User: A phenylalanine sits on a helix, amid several tyrosines, at the site this antibody Fv faces on a helix-turn-helix DNA binding domain protein.

Target: MTTIAARPLNVIANEIKRDWAKPFYGAAPYLDAMAALGDIDERYGCYSAEFIVLGFLANSGSWRGQVARRIKKELTDILG

Starting Fv: VH: EVQLVQSGAEVKKPGESLKISCKGSGYTFIDYVYGWVRQMPGKGLEWMGIILVEQSVTRYSPSFQGQVTISADKSITTAYLQWSSLKASDTAMYYCARAEGPSYYAYWGQGTLVTVSS VL: DIVMTQTPLSSPVTLGQPASISCRSSQSLLFLFGKSALSWLQQRPGQPPRLLIYDASTRASGVPDRFSGSGAGTDFTLKISRVEAEDVGVYYCMQGVQPPKTFGGGTKVEIK

The predicted pose of the binder on its target:
């Protein structure tokens, strides 16, 4: 039986930054916050990591492509 | 032109089910987040929840968790608000709205009046 | 939940005179962007809400410049420099910092 842990949010955020060089202004602060987070149970100041990931996804509509679709699904799976 | 067009007014009895709709047009529907807002007669606005259409992720206000279902159909660019069993206290105007930025709703539907009378 | 408190509840004004509406939040609305996540909505009689102001002070497209928003943190103000007949309605503030998103109780602007 293999347990598969989600990638840390900061690792995911760094990949997003490589693929989406000029993120929508509304997504950028959430992306920066994700870069400071490990797992979904952590907090960024008074904000939960869940809130940060939801905020990123809610502002990611203009980010398109194969990498975008894969990472959006990965983040959605993390949110559960 | 961005438009959100909601389904027409409904008159229902307690215990009946209902699904009201909000059709978006003039833009790429799945790129946006949609919220539902209740306004009880003579009262203010209450945020009910949102759907991230592309991801099929919903989040509800605690006051509405378990009371309604928010969903969407990407193929016909429509968001939905649904009750499995209406109560008289569900009598209200219901608005859909499209988020434009992280913190506000720039586009609003015309509203759907739901009347539930015992 | 962030509680939004609006004053006054009713603002009868003479045509052409200014109106001022206050909104106070129970927590800071300063957000990740360094701006306050506060918007103002107008609801004319029988109509859906309309966005007037976002990020505390930025006017939405098509909103006349007689509407202005100010404030930061927890205290915000919507001003109408010269009230016109079409400005009659109920005005709401809304916070966008965290779910559940919450509204003030509304301020009815009416011509006296």
């Amino acid at each position: 039986m293999t347990t598969i842990a989600a990638r840390p949010l900061n690792v995911i955020a760094n990949e997003i930054k490589r693929d989406w060089a000029k993120p929508f202004y509304g997504a950028a602060p959430y992306l920066d916050a994700m870069a400071a987070l490990g797992d979904i149970d952590e907090r960024y100041g008074c904000y939960s990591a869940e809130f940060i990931v939801l905020g990123f996804l809610a502002n990611s509509g203009s980010w398109r492509g194969q990498v975008a679709r894969r990472i959006k699904k990965e983040l959605t799976d993390i949110l559960g | 032109e961005v438009q959100l067009v909601q389904s027409g007014a409904e008159v229902k009895k307690p215990g009946e089910s209902l699904k009201i709709s909000c059709k978006g047009s003039g833009y790429t529907f799945i790129d946006y987040v949609y919220g539902w807002v209740r306004q009880m007669p003579g009262k203010g606005l209450e945020w009910m929840g949102i759907i991230l259409v592309e991801q099929s992720v919903t989040r509800y206000s605690p006051s509405f968790q378990g009371q309604v279902t928010i969903s969407a159909d990407k193929s016909i660019t429509t968001a939905y608000l649904q009750w499995s069993s209406l109560k008289a206290s569900d009598t209200a105007m219901y608005y859909c709205a499209r988020a434009e930025g992280p913190s506000y709703y720039a586009y609003w539907g015309q509203g759907t009046l739901v009347t539930v009378s015992s | 939940d962030i509680v939004m408190t609006q004053t006054p509840l009713s603002s009868p004004v003479t045509l052409g005179q200014p109106a001022s509406i206050s909104c106070r939040s129970s927590q800071s609305l300063l957000f990740l962007f360094g701006k306050s996540a506060l918007s103002w909505l107008q609801q004319r009689p029988g109509q859906p809400p309309r966005l007037l102001i976002y990020d505390a002070s930025t006017r939405a497209s098509g909103v006349p410049d007689r509407f202005s928003g100010s404030g930061a943190g927890t205290d915000f103000t919507l001003k109408i420099s010269r009230v016109e007949a079409e400005d009659v309605g109920v005005y709401y503030c809304m916070q966008g910092v965290q779910p559940p998103k919450t509204f003030g109780g509304g301020t009815k602007v009416e011509i006296k």

How should I read the comparisons?

Expert: The structures and outcomes are all computed, with no affinity measurements behind them. That phenylalanine is target F51. Binder residues are marked heavy or light, and the rest belong to the target. Numbering runs sequentially along each chain, without an antibody scheme. Each candidate is compared with the current lead, initially the starting Fv.

User: Does heavy L52W lose or gain affinity?

Expert: It loses a great deal of predicted affinity. Heavy L52, in CDR-H2, rests against target L57 and A58. Tryptophan yields no reliable pose, perhaps because its rings cannot fit against that helix.

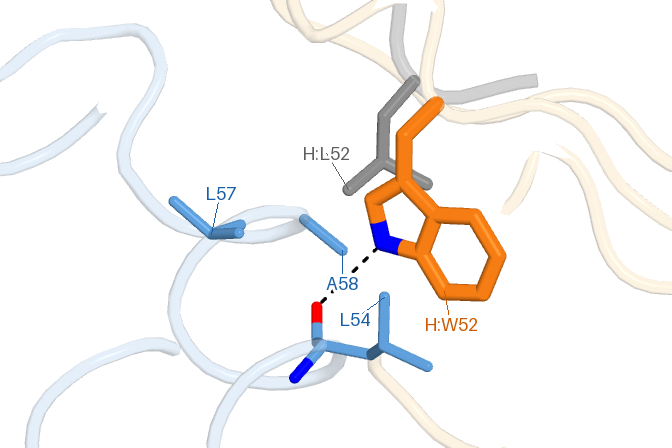
Heavy L52W beside target L54, L57 and A58, with the old side chain gray, the new one orange and target residues blue. These views use one predicted model apiece and draw its polar contacts as dashes; the text goes by what most predictions agree on, which may be fewer bonds.

User: For heavy P102K, which way does binding move?

Expert: Sharply downward, in the prediction. The CDR-H3 proline contacts target G26 and Y30, while the lysine candidate cannot be placed with confidence. A charge probably suits this largely nonpolar patch poorly.

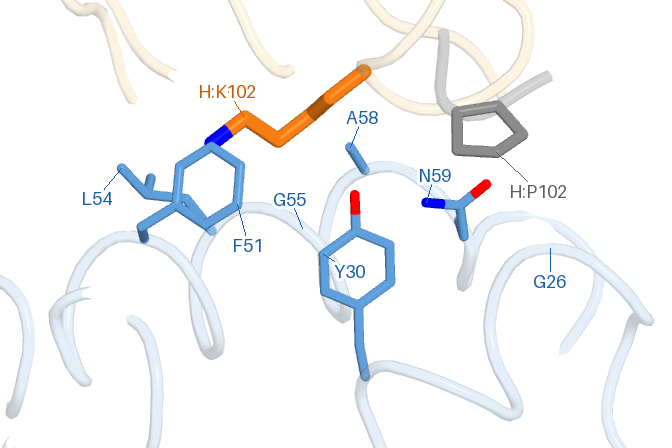
Heavy P102K with target G26, Y30, F51 and nearby residues.

User: Were the binder to carry heavy E54Q, how would it fare?

Expert: Likely worse than the current lead. The CDR-H2 glutamate forms a salt bridge with target K72. Glutamine keeps contact through a hydrogen bond, and heavy P102 loses target G26. The negative charge appears to matter.

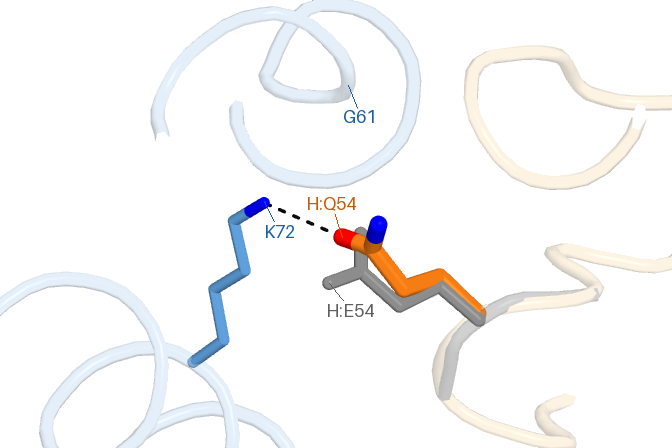
Heavy E54Q with target G61 and K72.

User: Any binding penalty from light F33R?

Expert: Yes, a penalty is predicted. This CDR-L1 phenylalanine lies against target P29, and arginine leaves the pose uncertain. Aromatic rings stack well on proline, which a flexible, charged side chain may not match.

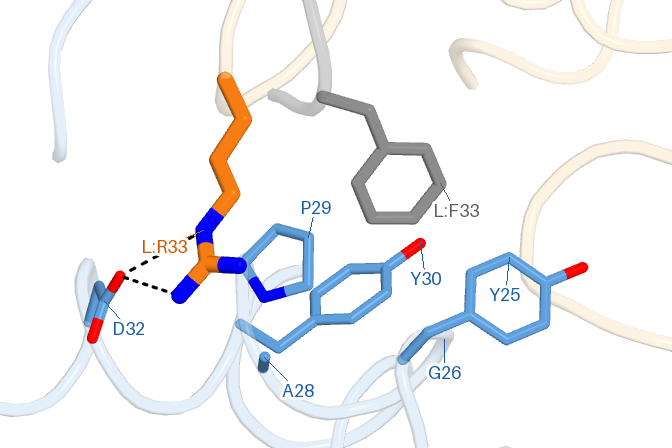
Light F33R with target G26, P29, Y30 and their neighbors.

User: Does light F31N gain or lose affinity?

Expert: It gains predicted affinity and becomes the current lead. The CDR-L1 phenylalanine contacts target Y30, Y47 and F51, whereas asparagine only grazes Y47. Light F33 picks up Y30, but light L32 loses P29 and heavy P102 draws back from G26 and Y30. These contacts do not readily explain the gain; possibly the ring crowds the interface.

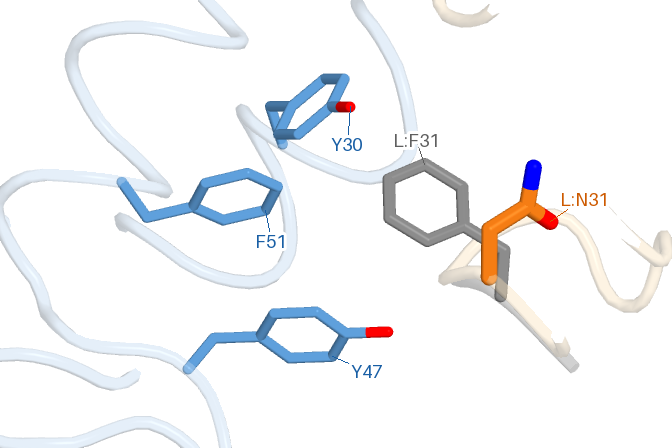
Light F31N with target Y30, Y47 and F51.

User: In which direction does heavy P102L take binding?

Expert: Upward, as modelled, so it joins light F31N in the current lead. The proline by now only brushes target Y25, Y30 and N59. Leucine settles against F51, L54, G55 and A58, plausibly filling the hollow that glycine leaves on the helix. Heavy R59 also gains a hydrogen bond to the target L79 backbone, while light L32 meets P29 and light V97 meets Y47.

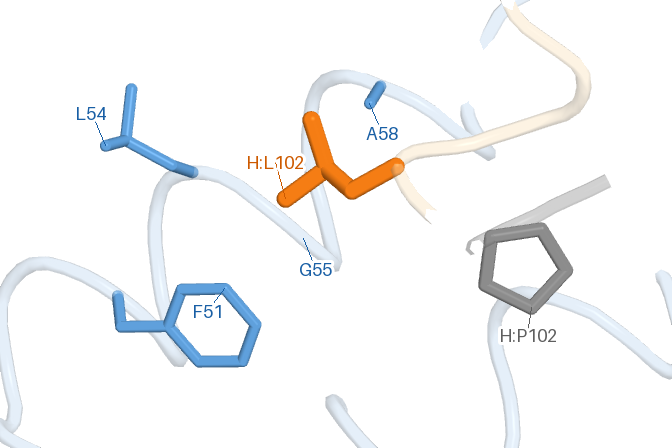
Heavy P102L with target F51, L54, G55 and A58, the old binder laid onto the new pose.

User: How would a candidate with heavy Q55E fare?

Expert: Likely on par with the current lead, which keeps glutamine. Both CDR-H2 side chains lean on target L57, so their shared shape may matter more than charge.

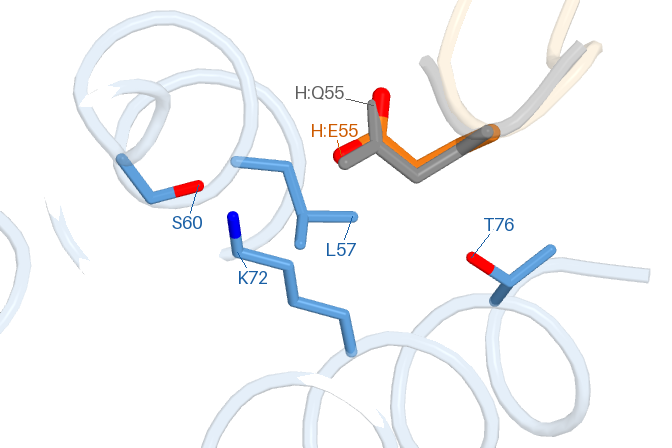
Heavy Q55E with target L57, S60, K72 and T76.

User: Is there a binding penalty for light N31E?

Expert: Yes, a computed penalty. Asparagine skims target Y47, and glutamate skims Y30 and Y47. The contacts say little, though placing a charge beside these rings may be costly.

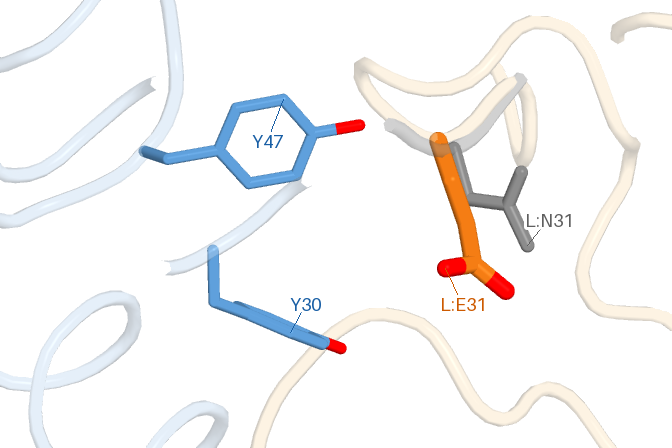
Light N31E with target Y30 and Y47.

User: Is affinity lost or gained with heavy V57E?

Expert: It is predicted to be lost. In CDR-H2, both valine and glutamate contact target T76 and L79, but a carboxylate presumably sits poorly against leucine. Heavy R59 also loses its backbone hydrogen bond, heavy L52 loses target L54, and light L32 loses P29.

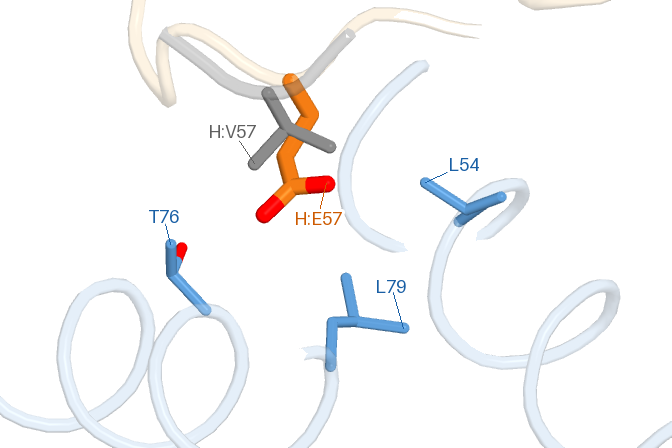
Heavy V57E with target L54, T76 and L79.

User: For light L32V, what is the direction of any change?

Expert: Downward: modelled binding deteriorates. The CDR-L1 leucine reaches target P29, Y30, Y44 and Y47. Valine keeps all but Y44, suggesting that it is too short to span this aromatic cluster.

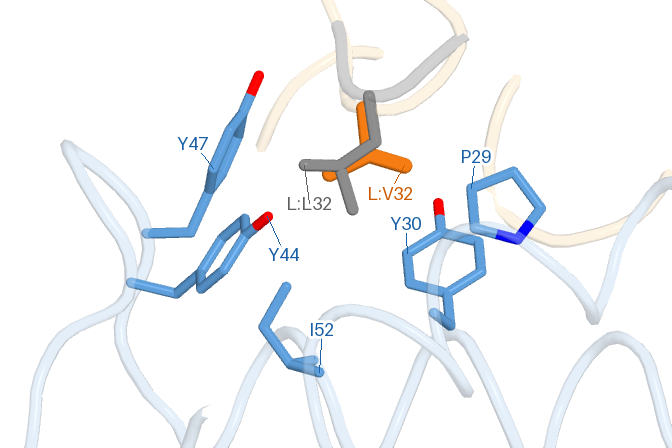
Light L32V with target P29, Y30, Y44, Y47 and I52.

User: Were the binder to carry light P99L, how would it compare?

Expert: Likely far better, and the current lead takes on this substitution. Proline and leucine both contact target F51 from CDR-L3, while heavy R59 loses L54 and light V97 loses Y47. Leucine may cover the ring better or relax the loop, but the contacts alone do not account for so large a gain.

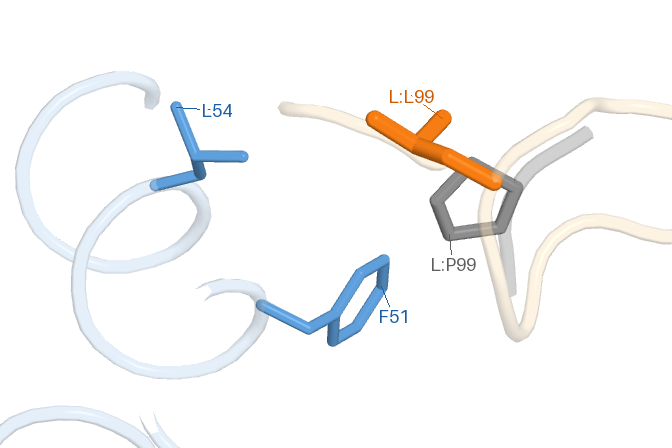
Light P99L with target F51 and L54.

User: Any cost to binding from heavy G101F?

Expert: Yes, a cost is expected. The CDR-H3 glycine just reaches target A58 and N59. Phenylalanine finds F24, and heavy D31 gains a salt bridge with R64, but heavy L102 loses G55. The added bulk may shift the loop unfavorably.

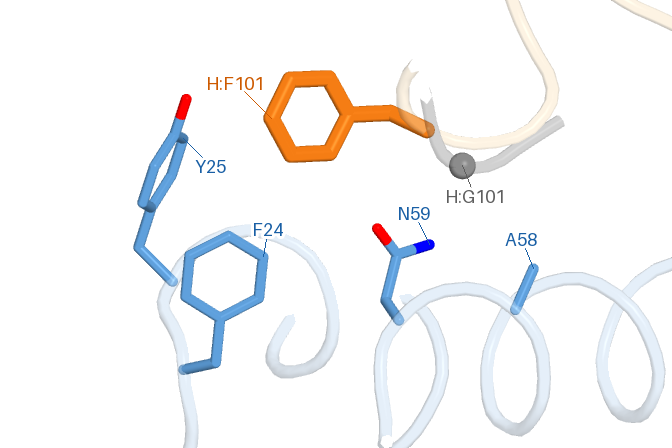
Heavy G101F with target F24, Y25, A58 and N59.

User: Does light K35L lose or gain affinity?

Expert: Neither, by prediction, so the current lead stands. At this CDR-L1 position, neither lysine nor leucine makes lasting contact with the target.

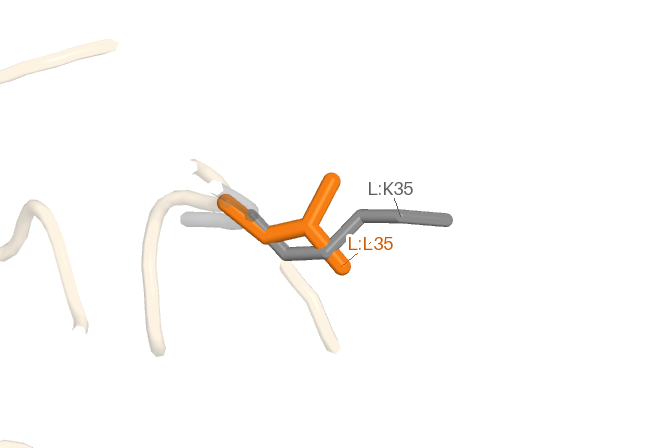
Light K35L, with no target residue near enough to be drawn.

User: Which way does binding go with light K101F?

Expert: No clear change is predicted, and lysine stays. It scarcely reaches target F51 from CDR-L3, whereas phenylalanine rests against it. Heavy D31 gains the R64 salt bridge and heavy L102 loses G55, so the changes may cancel.

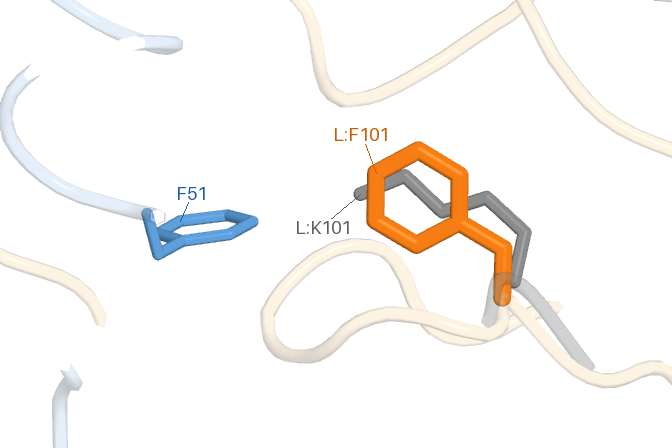
Light K101F with target F51.

User: How would the binder fare with heavy L102F?

Expert: Likely level with the current lead, which retains leucine. Both side chains cover target F51, L54, G55 and A58, so this patch seems to accept either hydrophobic shape. Heavy D31 again pairs with R64, without evident benefit.

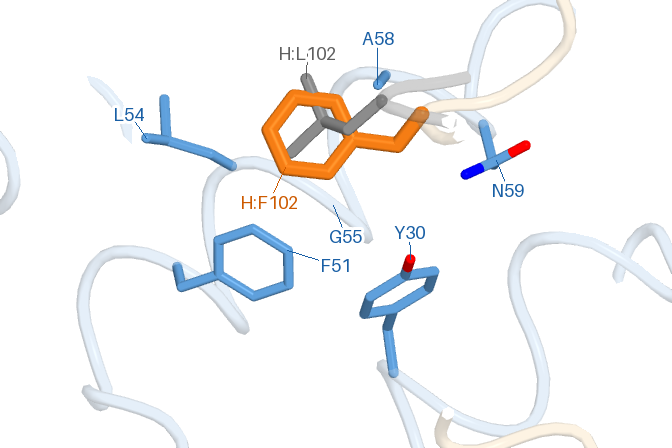
Heavy L102F with target F51, L54, G55, A58 and nearby residues.

User: Any binding penalty from light N31L?

Expert: Yes, a predicted one. Where asparagine only grazes target Y47, the leucine candidate makes a backbone hydrogen bond with it. Light L32 gains I52, while light F33 loses G26. Since phenylalanine, glutamate and leucine all trail asparagine, a small, neutral, polar residue seems to suit this position.

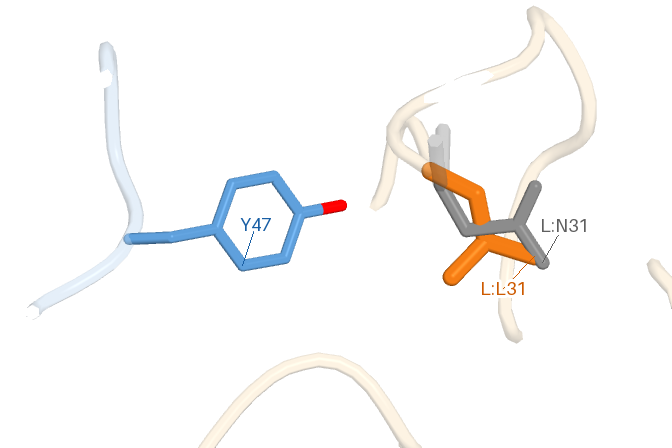
Light N31L with target Y47.

User: Which candidate ranks best overall?

Expert: The one combining heavy P102L, light F31N and light P99L. It is predicted to bind far better than the start, with a confidently modelled interface.

Its sequence: VH: EVQLVQSGAEVKKPGESLKISCKGSGYTFIDYVYGWVRQMPGKGLEWMGIILVEQSVTRYSPSFQGQVTISADKSITTAYLQWSSLKASDTAMYYCARAEGLSYYAYWGQGTLVTVSS VL: DIVMTQTPLSSPVTLGQPASISCRSSQSLLNLFGKSALSWLQQRPGQPPRLLIYDASTRASGVPDRFSGSGAGTDFTLKISRVEAEDVGVYYCMQGVQLPKTFGGGTKVEIK

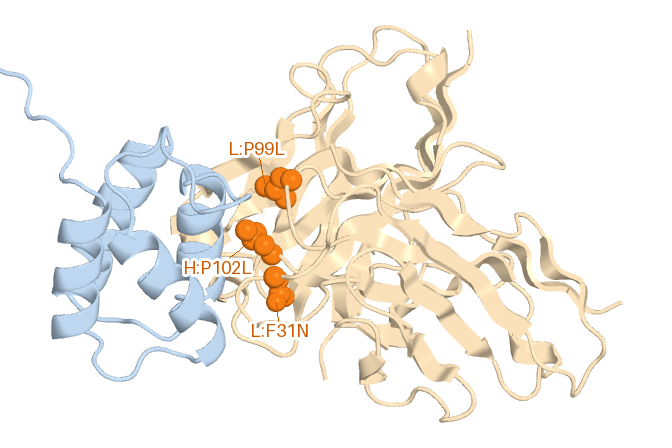
The whole final complex, with the target pale blue, the binder pale orange and the side chains that differ from the start as orange spheres.

User: What does this target want from a binder?

Expert: The predictions favor hydrophobic cover for the helix bearing target F51: leucine at light 99, leucine or phenylalanine at heavy 102, and leucine at heavy 52. Around target P29 and the tyrosines, they favor the reach of light L32 and the ring of light F33, with a modest asparagine at light 31. In CDR-H2, they favor a negative charge at heavy 54 facing target K72, and a nonpolar valine at heavy 57 against T76 and L79.

They disfavor the charged residues tried at heavy 57, heavy 102, light 31 and light 33, large rings at heavy 52 and heavy 101, and bulky hydrophobic residues at light 31. The substitutions at heavy 55, light 35 and light 101 make little difference, and an added contact does not by itself mean better predicted binding.